Researcher: The target is a winged helix-turn-helix domain-containing protein from Pseudomonas: MTTTIQSSSSSAQRARLLARLQLGPIDTLTARRELNILMPAARIKELKERGNPISKQSISMTDEQGRTHHGIALYYLTQTGE

The starting binder is a nanobody: EVQLVESGGGVVQPGGSLRLSCAASGFTISDYDLYWYRQAAGIERELIATIVNDGTIAYVDSVKGRFTISRDNSENTMYLQMNSLRAEDTGLYYCARSGMPINGDMYWGQGTLVTVSS

The two are predicted to dock like this:
Amino acid sequence: MTTTIQSSSSSAQRARLLARLQLGPIDTLTARRELNILMPAARIKELKERGNPISKQSISMTDEQGRTHHGIALYYLTQTGE
Amino acid sequence: EVQLVESGGGVVQPGGSLRLSCAASGFTISDYDLYWYRQAAGIERELIATIVNDGTIAYVDSVKGRFTISRDNSENTMYLQMNSLRAEDTGLYYCARSGMPINGDMYWGQGTLVTVSS
């Protein structure tokens, strides 16, 4: 009966994510932690379907404990500046 | 006024090295996230490396192990050391500053051309 976050919550997540992308690239881990977005890849797919020009790259990042995380998705707007 | 000026591009053989510089003015580079992008002819600009204001560094897979991003806060300059260059690395290289953590626009340099050809 009780379900997870509904579509109206996804709309709020898309708004937060799109606004953040205007300021620069964001990775999946930061989107989850800072923007409270459980499924960043799904929100990105929805934003692209809505005409936003978003690129995805795979990156490696070294965390605070000195461990390197590979294969992290990084997203950014491809039509920035001017 | 915010400005970013790239330099260090040139023609190099495959396997060679170049060091790009991004001299910043109008802001303190340690306050912002900084990026290197590149653009080959007829292709959208792609991000290749970033240095977060706290010093955290990330690379896209296509350049990791070959490219090194760094900055010198006393010279207000970011660098990109490019080793083991390949023909597919040819393009116009831009540095950029984010609007994070302070609300603002992204700013871009004019770009410096890197050509890898034999």

Modeller: Every structure and outcome here is predicted, and none rests on measurement.

Researcher: Numbering sequentially along each chain, the first step changes the binder's Y to R at position 35 and Y to L at position 59. Does that weaken its hold?

Modeller: Yes, the predicted hold is greatly reduced. Y35 in CDR1 rests against target P25, while Y59 in CDR2 shares a backbone hydrogen bond with target S60. The variant cannot be placed reliably, and neither replacement can be blamed alone.

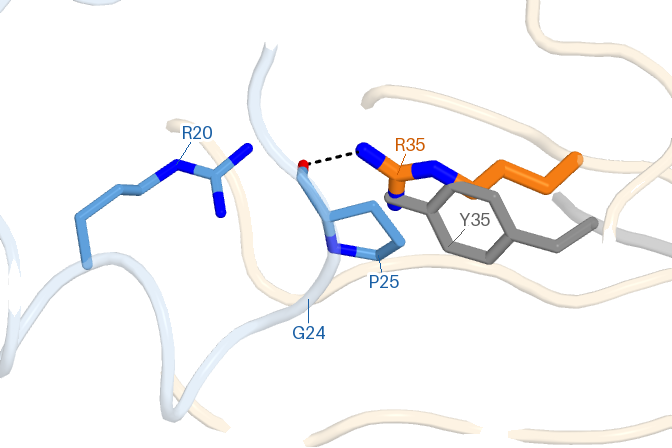
Y to R at position 35, with the old side chain gray, the new one orange, and target R20, G24 and P25 blue. In every panel, a dashed line is a polar contact in that particular model; only those that persist from model to model count as bonds in the text.

Researcher: Is A to R at position 58 deleterious to binding?

Modeller: Yes, severely so in the prediction. A58 in CDR2 sits against I59 and M61 on a target strand. With arginine, no convincing complex emerges, perhaps because a long, charged side chain suits that hydrophobic patch poorly.

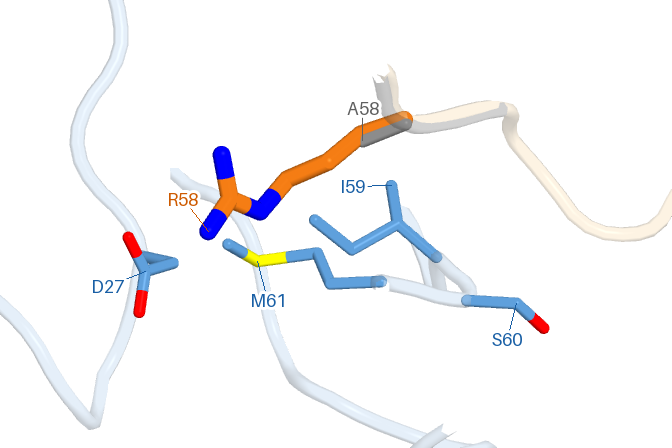
A to R at position 58, overlaid on the earlier design's pose, with target D27, I59, S60 and M61.

Researcher: Gain, loss or no change from Y to L at position 35 with A to T at position 58?

Modeller: A large predicted loss. The original residues touch target P25, I59 and M61, but where their replacements sit is uncertain. Losing the aromatic ring, adding a branched side chain, or both could be responsible.

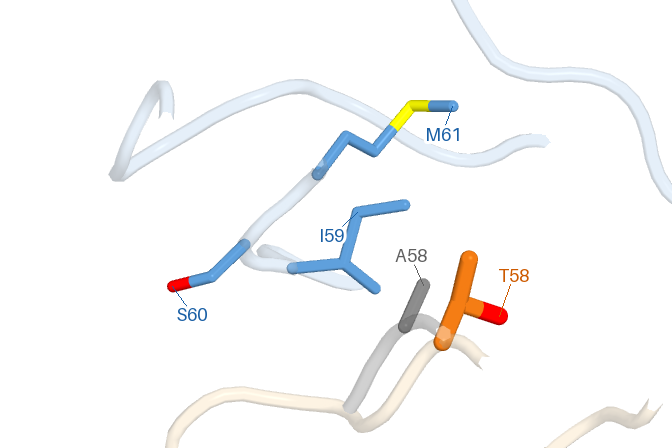
A to T at position 58, with target I59, S60 and M61.

Researcher: Is A to H at position 58 likely to make the binder stickier?

Modeller: No, it is predicted to be far less sticky, with no dependable bound arrangement. The polar ring may fit badly where alanine's methyl group meets target I59 and M61.

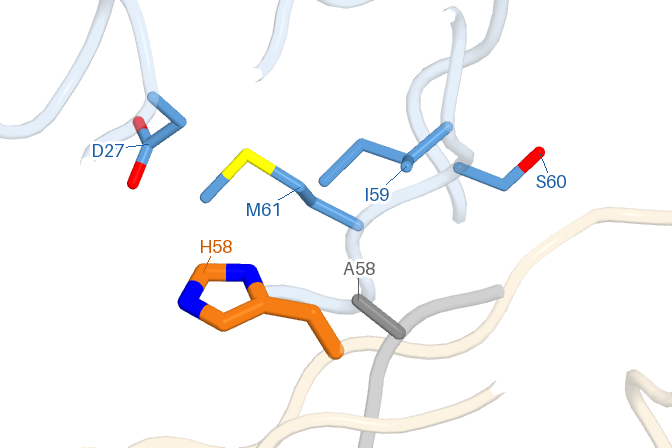
A to H at position 58, with target D27, I59, S60 and M61.

Researcher: I to Y at position 57 with S to I at position 98: good or bad for binding?

Modeller: Bad; computed binding drops sharply. I57 in CDR2 only grazes target S60, M61 and T62, and S98 in CDR3 brushes target L23. Such light contacts don't explain the drop, and the variant's placement is unresolved.

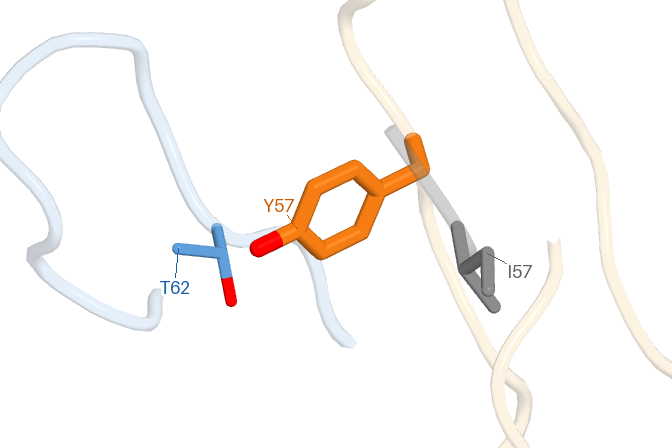
I to Y at position 57, with target T62.

Researcher: Would the binder bind better or worse after G to L at position 99?

Modeller: Much worse, as modelled. G99 in CDR3 makes a backbone hydrogen bond with target L23, and leucine leaves no trustworthy complex. Glycine may permit a close approach or backbone bend that a side chain obstructs.

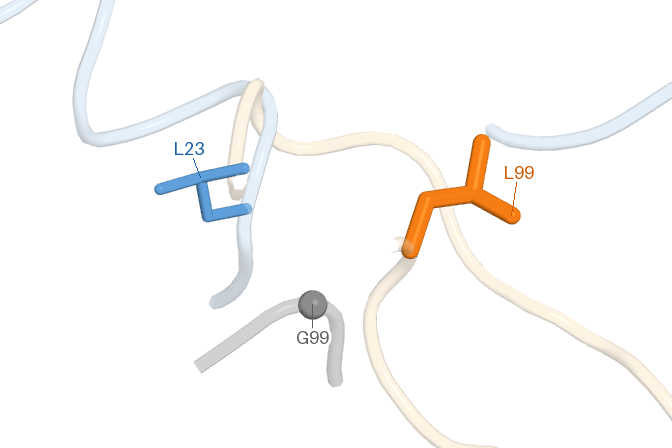
G to L at position 99, overlaid on the earlier design's pose, with target L23.

Researcher: Still working from the starting design, does D to K at position 105 reduce the hold?

Modeller: No, the predicted hold becomes firmer. D105 in CDR3 has no consistent target contact, and lysine only brushes target L23. The charge reversal may help, but the contacts don't show how. This becomes the best design so far, and later steps carry K105.

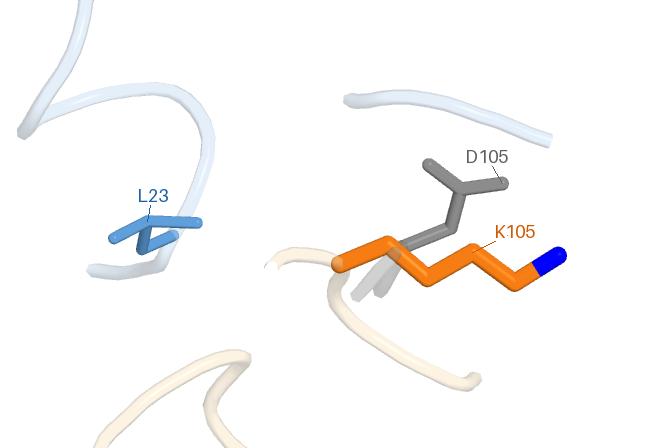
D to K at position 105, with target L23.

Researcher: Is G to R at position 99 with M to G at position 100 deleterious?

Modeller: Yes, it is predicted to be highly deleterious. G99 bonds to the backbone of target L23, and M100 lies against target R20 and L23. With both replaced, the binder has no clear placement.

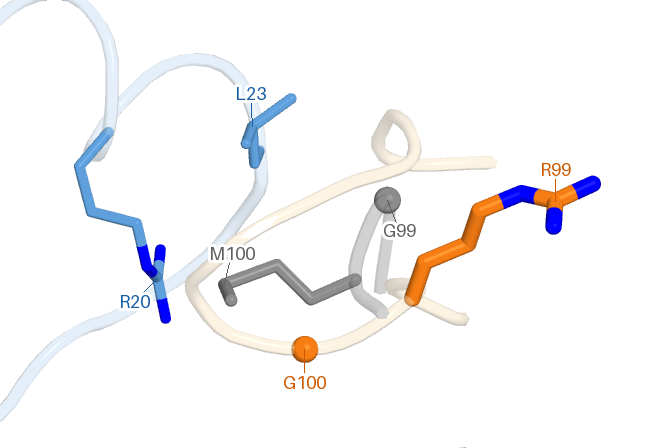
G to R at position 99 and M to G at position 100, with target R20 and L23.

Researcher: Gain, loss or no change from D to K at position 31 with G to R at position 99?

Modeller: A large computed loss, without a reliable complex. D31 in CDR1 has no regular target partner, so suspicion falls on disturbing G99's bond to target L23, though this step cannot separate the two.

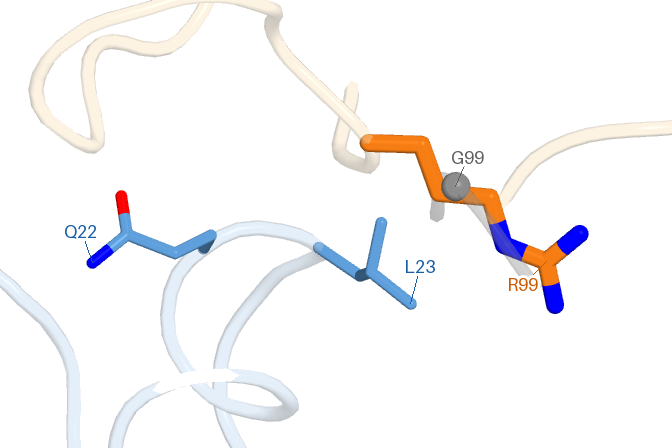
G to R at position 99, with target Q22 and L23.

Researcher: Is G to S at position 99 likely to make the binder stickier?

Modeller: No, it is expected to be much less sticky. Even little serine leaves the bound arrangement uncertain, suggesting that the backbone bond to target L23 depends on glycine's geometry.

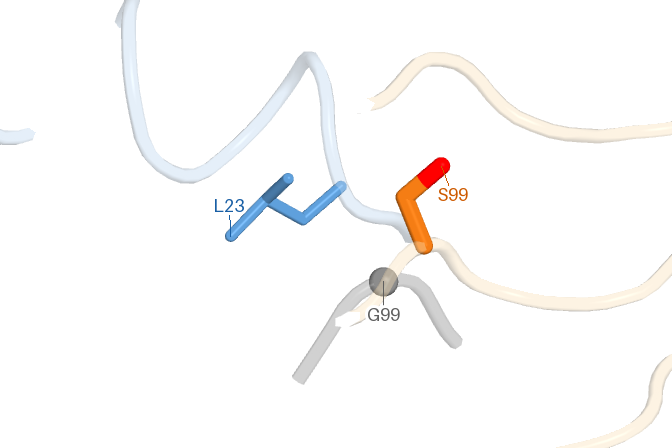
G to S at position 99, with target L23.

Researcher: G to R at position 99 alone: good or bad for binding?

Modeller: Bad; predicted affinity falls steeply. No credible complex remains to show the bond to target L23. Arginine alone is therefore enough to account for a large loss in both pairs containing it.

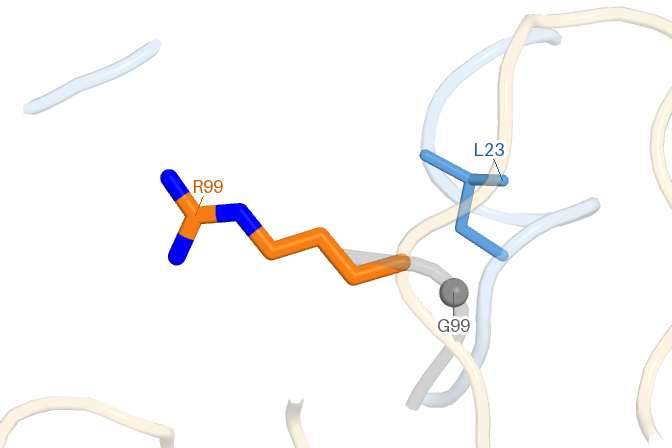
G to R at position 99, with target L23.

Researcher: Is binding better or worse after M to G at position 100 with K to P at position 105?

Modeller: Worse, by prediction. Methionine's packing against target R20 and L23 dwindles to a faint touch on L23, while position 105 now skims target Q22 instead of L23. Lost packing, lost charge or a reshaped loop could each contribute.

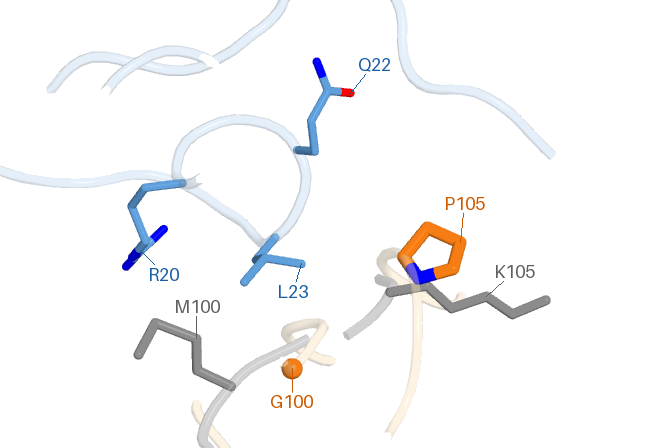
M to G at position 100 and K to P at position 105, with target R20, Q22 and L23.

Researcher: With K105 present, does A to R at position 58 reduce the hold?

Modeller: Yes, the modelled hold is reduced. Arginine touches target M61 as alanine does, but binder I57 loses its backbone bond to target T62, and binder W108 leaves target T80. Binder E44 and D61 gain hydrogen bonds to target S55 and S60, respectively, and binder R45 meets target Q79. The extra bulk seems to force a rearrangement that these gains don't repay.

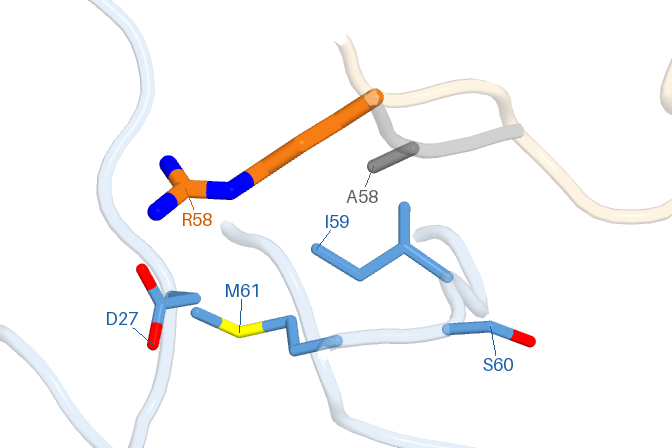
A to R at position 58, with target D27, I59, S60 and M61.

Researcher: Is Y to F at position 35 deleterious?

Modeller: Yes, it is predicted to be. Both rings rest on target P25, so the contacts don't explain why tyrosine's hydroxyl matters.

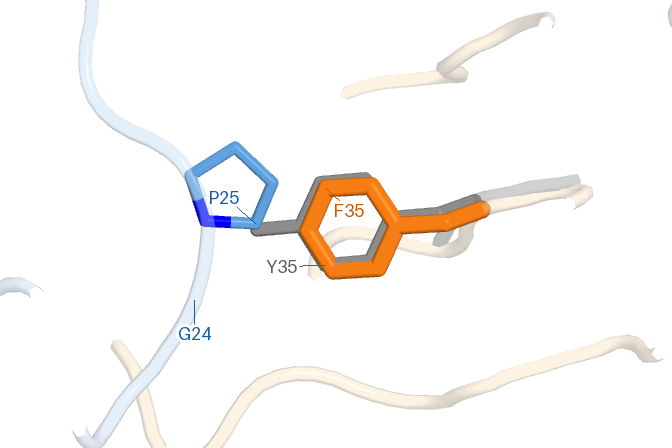
Y to F at position 35, with target G24 and P25.

Researcher: Gain, loss or no change from V to R at position 52 with T to S at position 56?

Modeller: A predicted gain. In CDR2, V52 has no stable contact, whereas arginine reaches target T30 with a hydrogen bond, despite the nearby positive charge of target R33. Position 56 trades packing on target M61 for a light touch on T62. In the framework, L47 gains a backbone hydrogen bond to target Q57, and R45 and W108 settle against target Q79, with W108 leaving target T80. This step cannot divide the credit, and both replacements enter the best design so far.

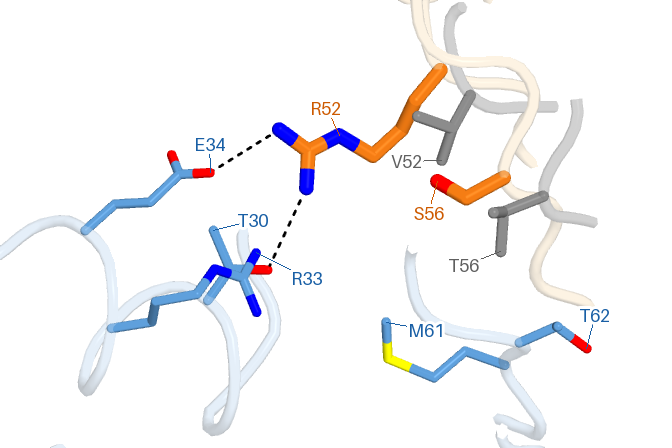
V to R at position 52 and T to S at position 56, with target T30, R33, E34, M61 and T62.

Researcher: Is S to T at position 56 likely to make that binder stickier?

Modeller: Yes, it is predicted to be stickier. Serine only grazes target T62, while threonine rests against target M61, probably through its extra methyl group. Binder D54 also no longer sits near the like-charged target E64. Threonine is kept, which isolates R52 as a benefit in its own right.

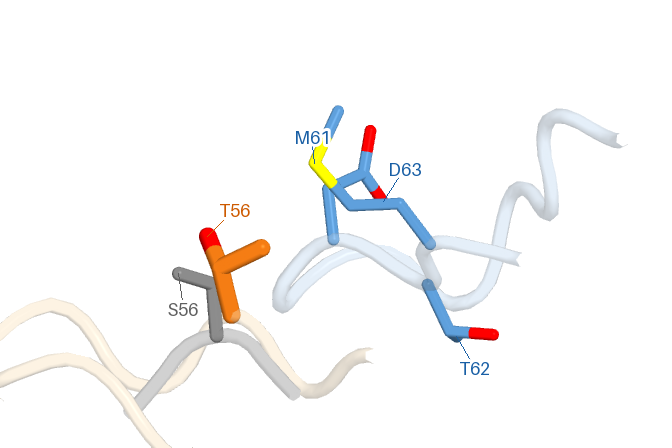
S to T at position 56, with target M61, T62 and D63.

Researcher: Which design ranks highest overall?

Modeller: The one carrying V to R at position 52 and D to K at position 105. It is predicted to bind far better than the start, with a confidently modelled interface: EVQLVESGGGVVQPGGSLRLSCAASGFTISDYDLYWYRQAAGIERELIATIRNDGTIAYVDSVKGRFTISRDNSENTMYLQMNSLRAEDTGLYYCARSGMPINGKMYWGQGTLVTVSS

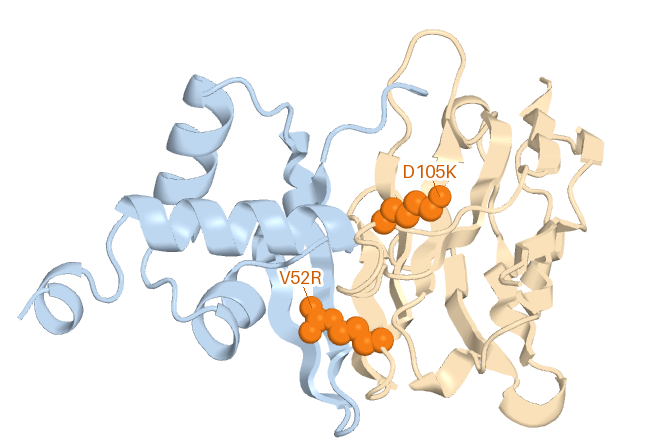
The final complex, with the target pale blue, the binder pale orange and the side chains differing from the start as orange spheres.

Researcher: What does this target want from a binder?

Modeller: The predictions favor backbone pairing of binder I57, Y59 and D61 with target strand residues T62, S60 and S58. Alongside, they favor small A58 and methyl-bearing T56 against target M61. Binder Y35, Y37 and L47 supply aromatic and aliphatic cover for the patch formed by target P25, L74 and Y76, while G99, P101 and M106 gather around target L23.

Arginine is favored at position 52, where the final model shows a hydrogen bond to target T30 and a salt bridge to target D27. Lysine is preferred to aspartate at 105, for unclear reasons. The predictions argue against replacing glycine at 99, putting bulky polar residues at 58, or removing the tyrosine hydroxyl at 35.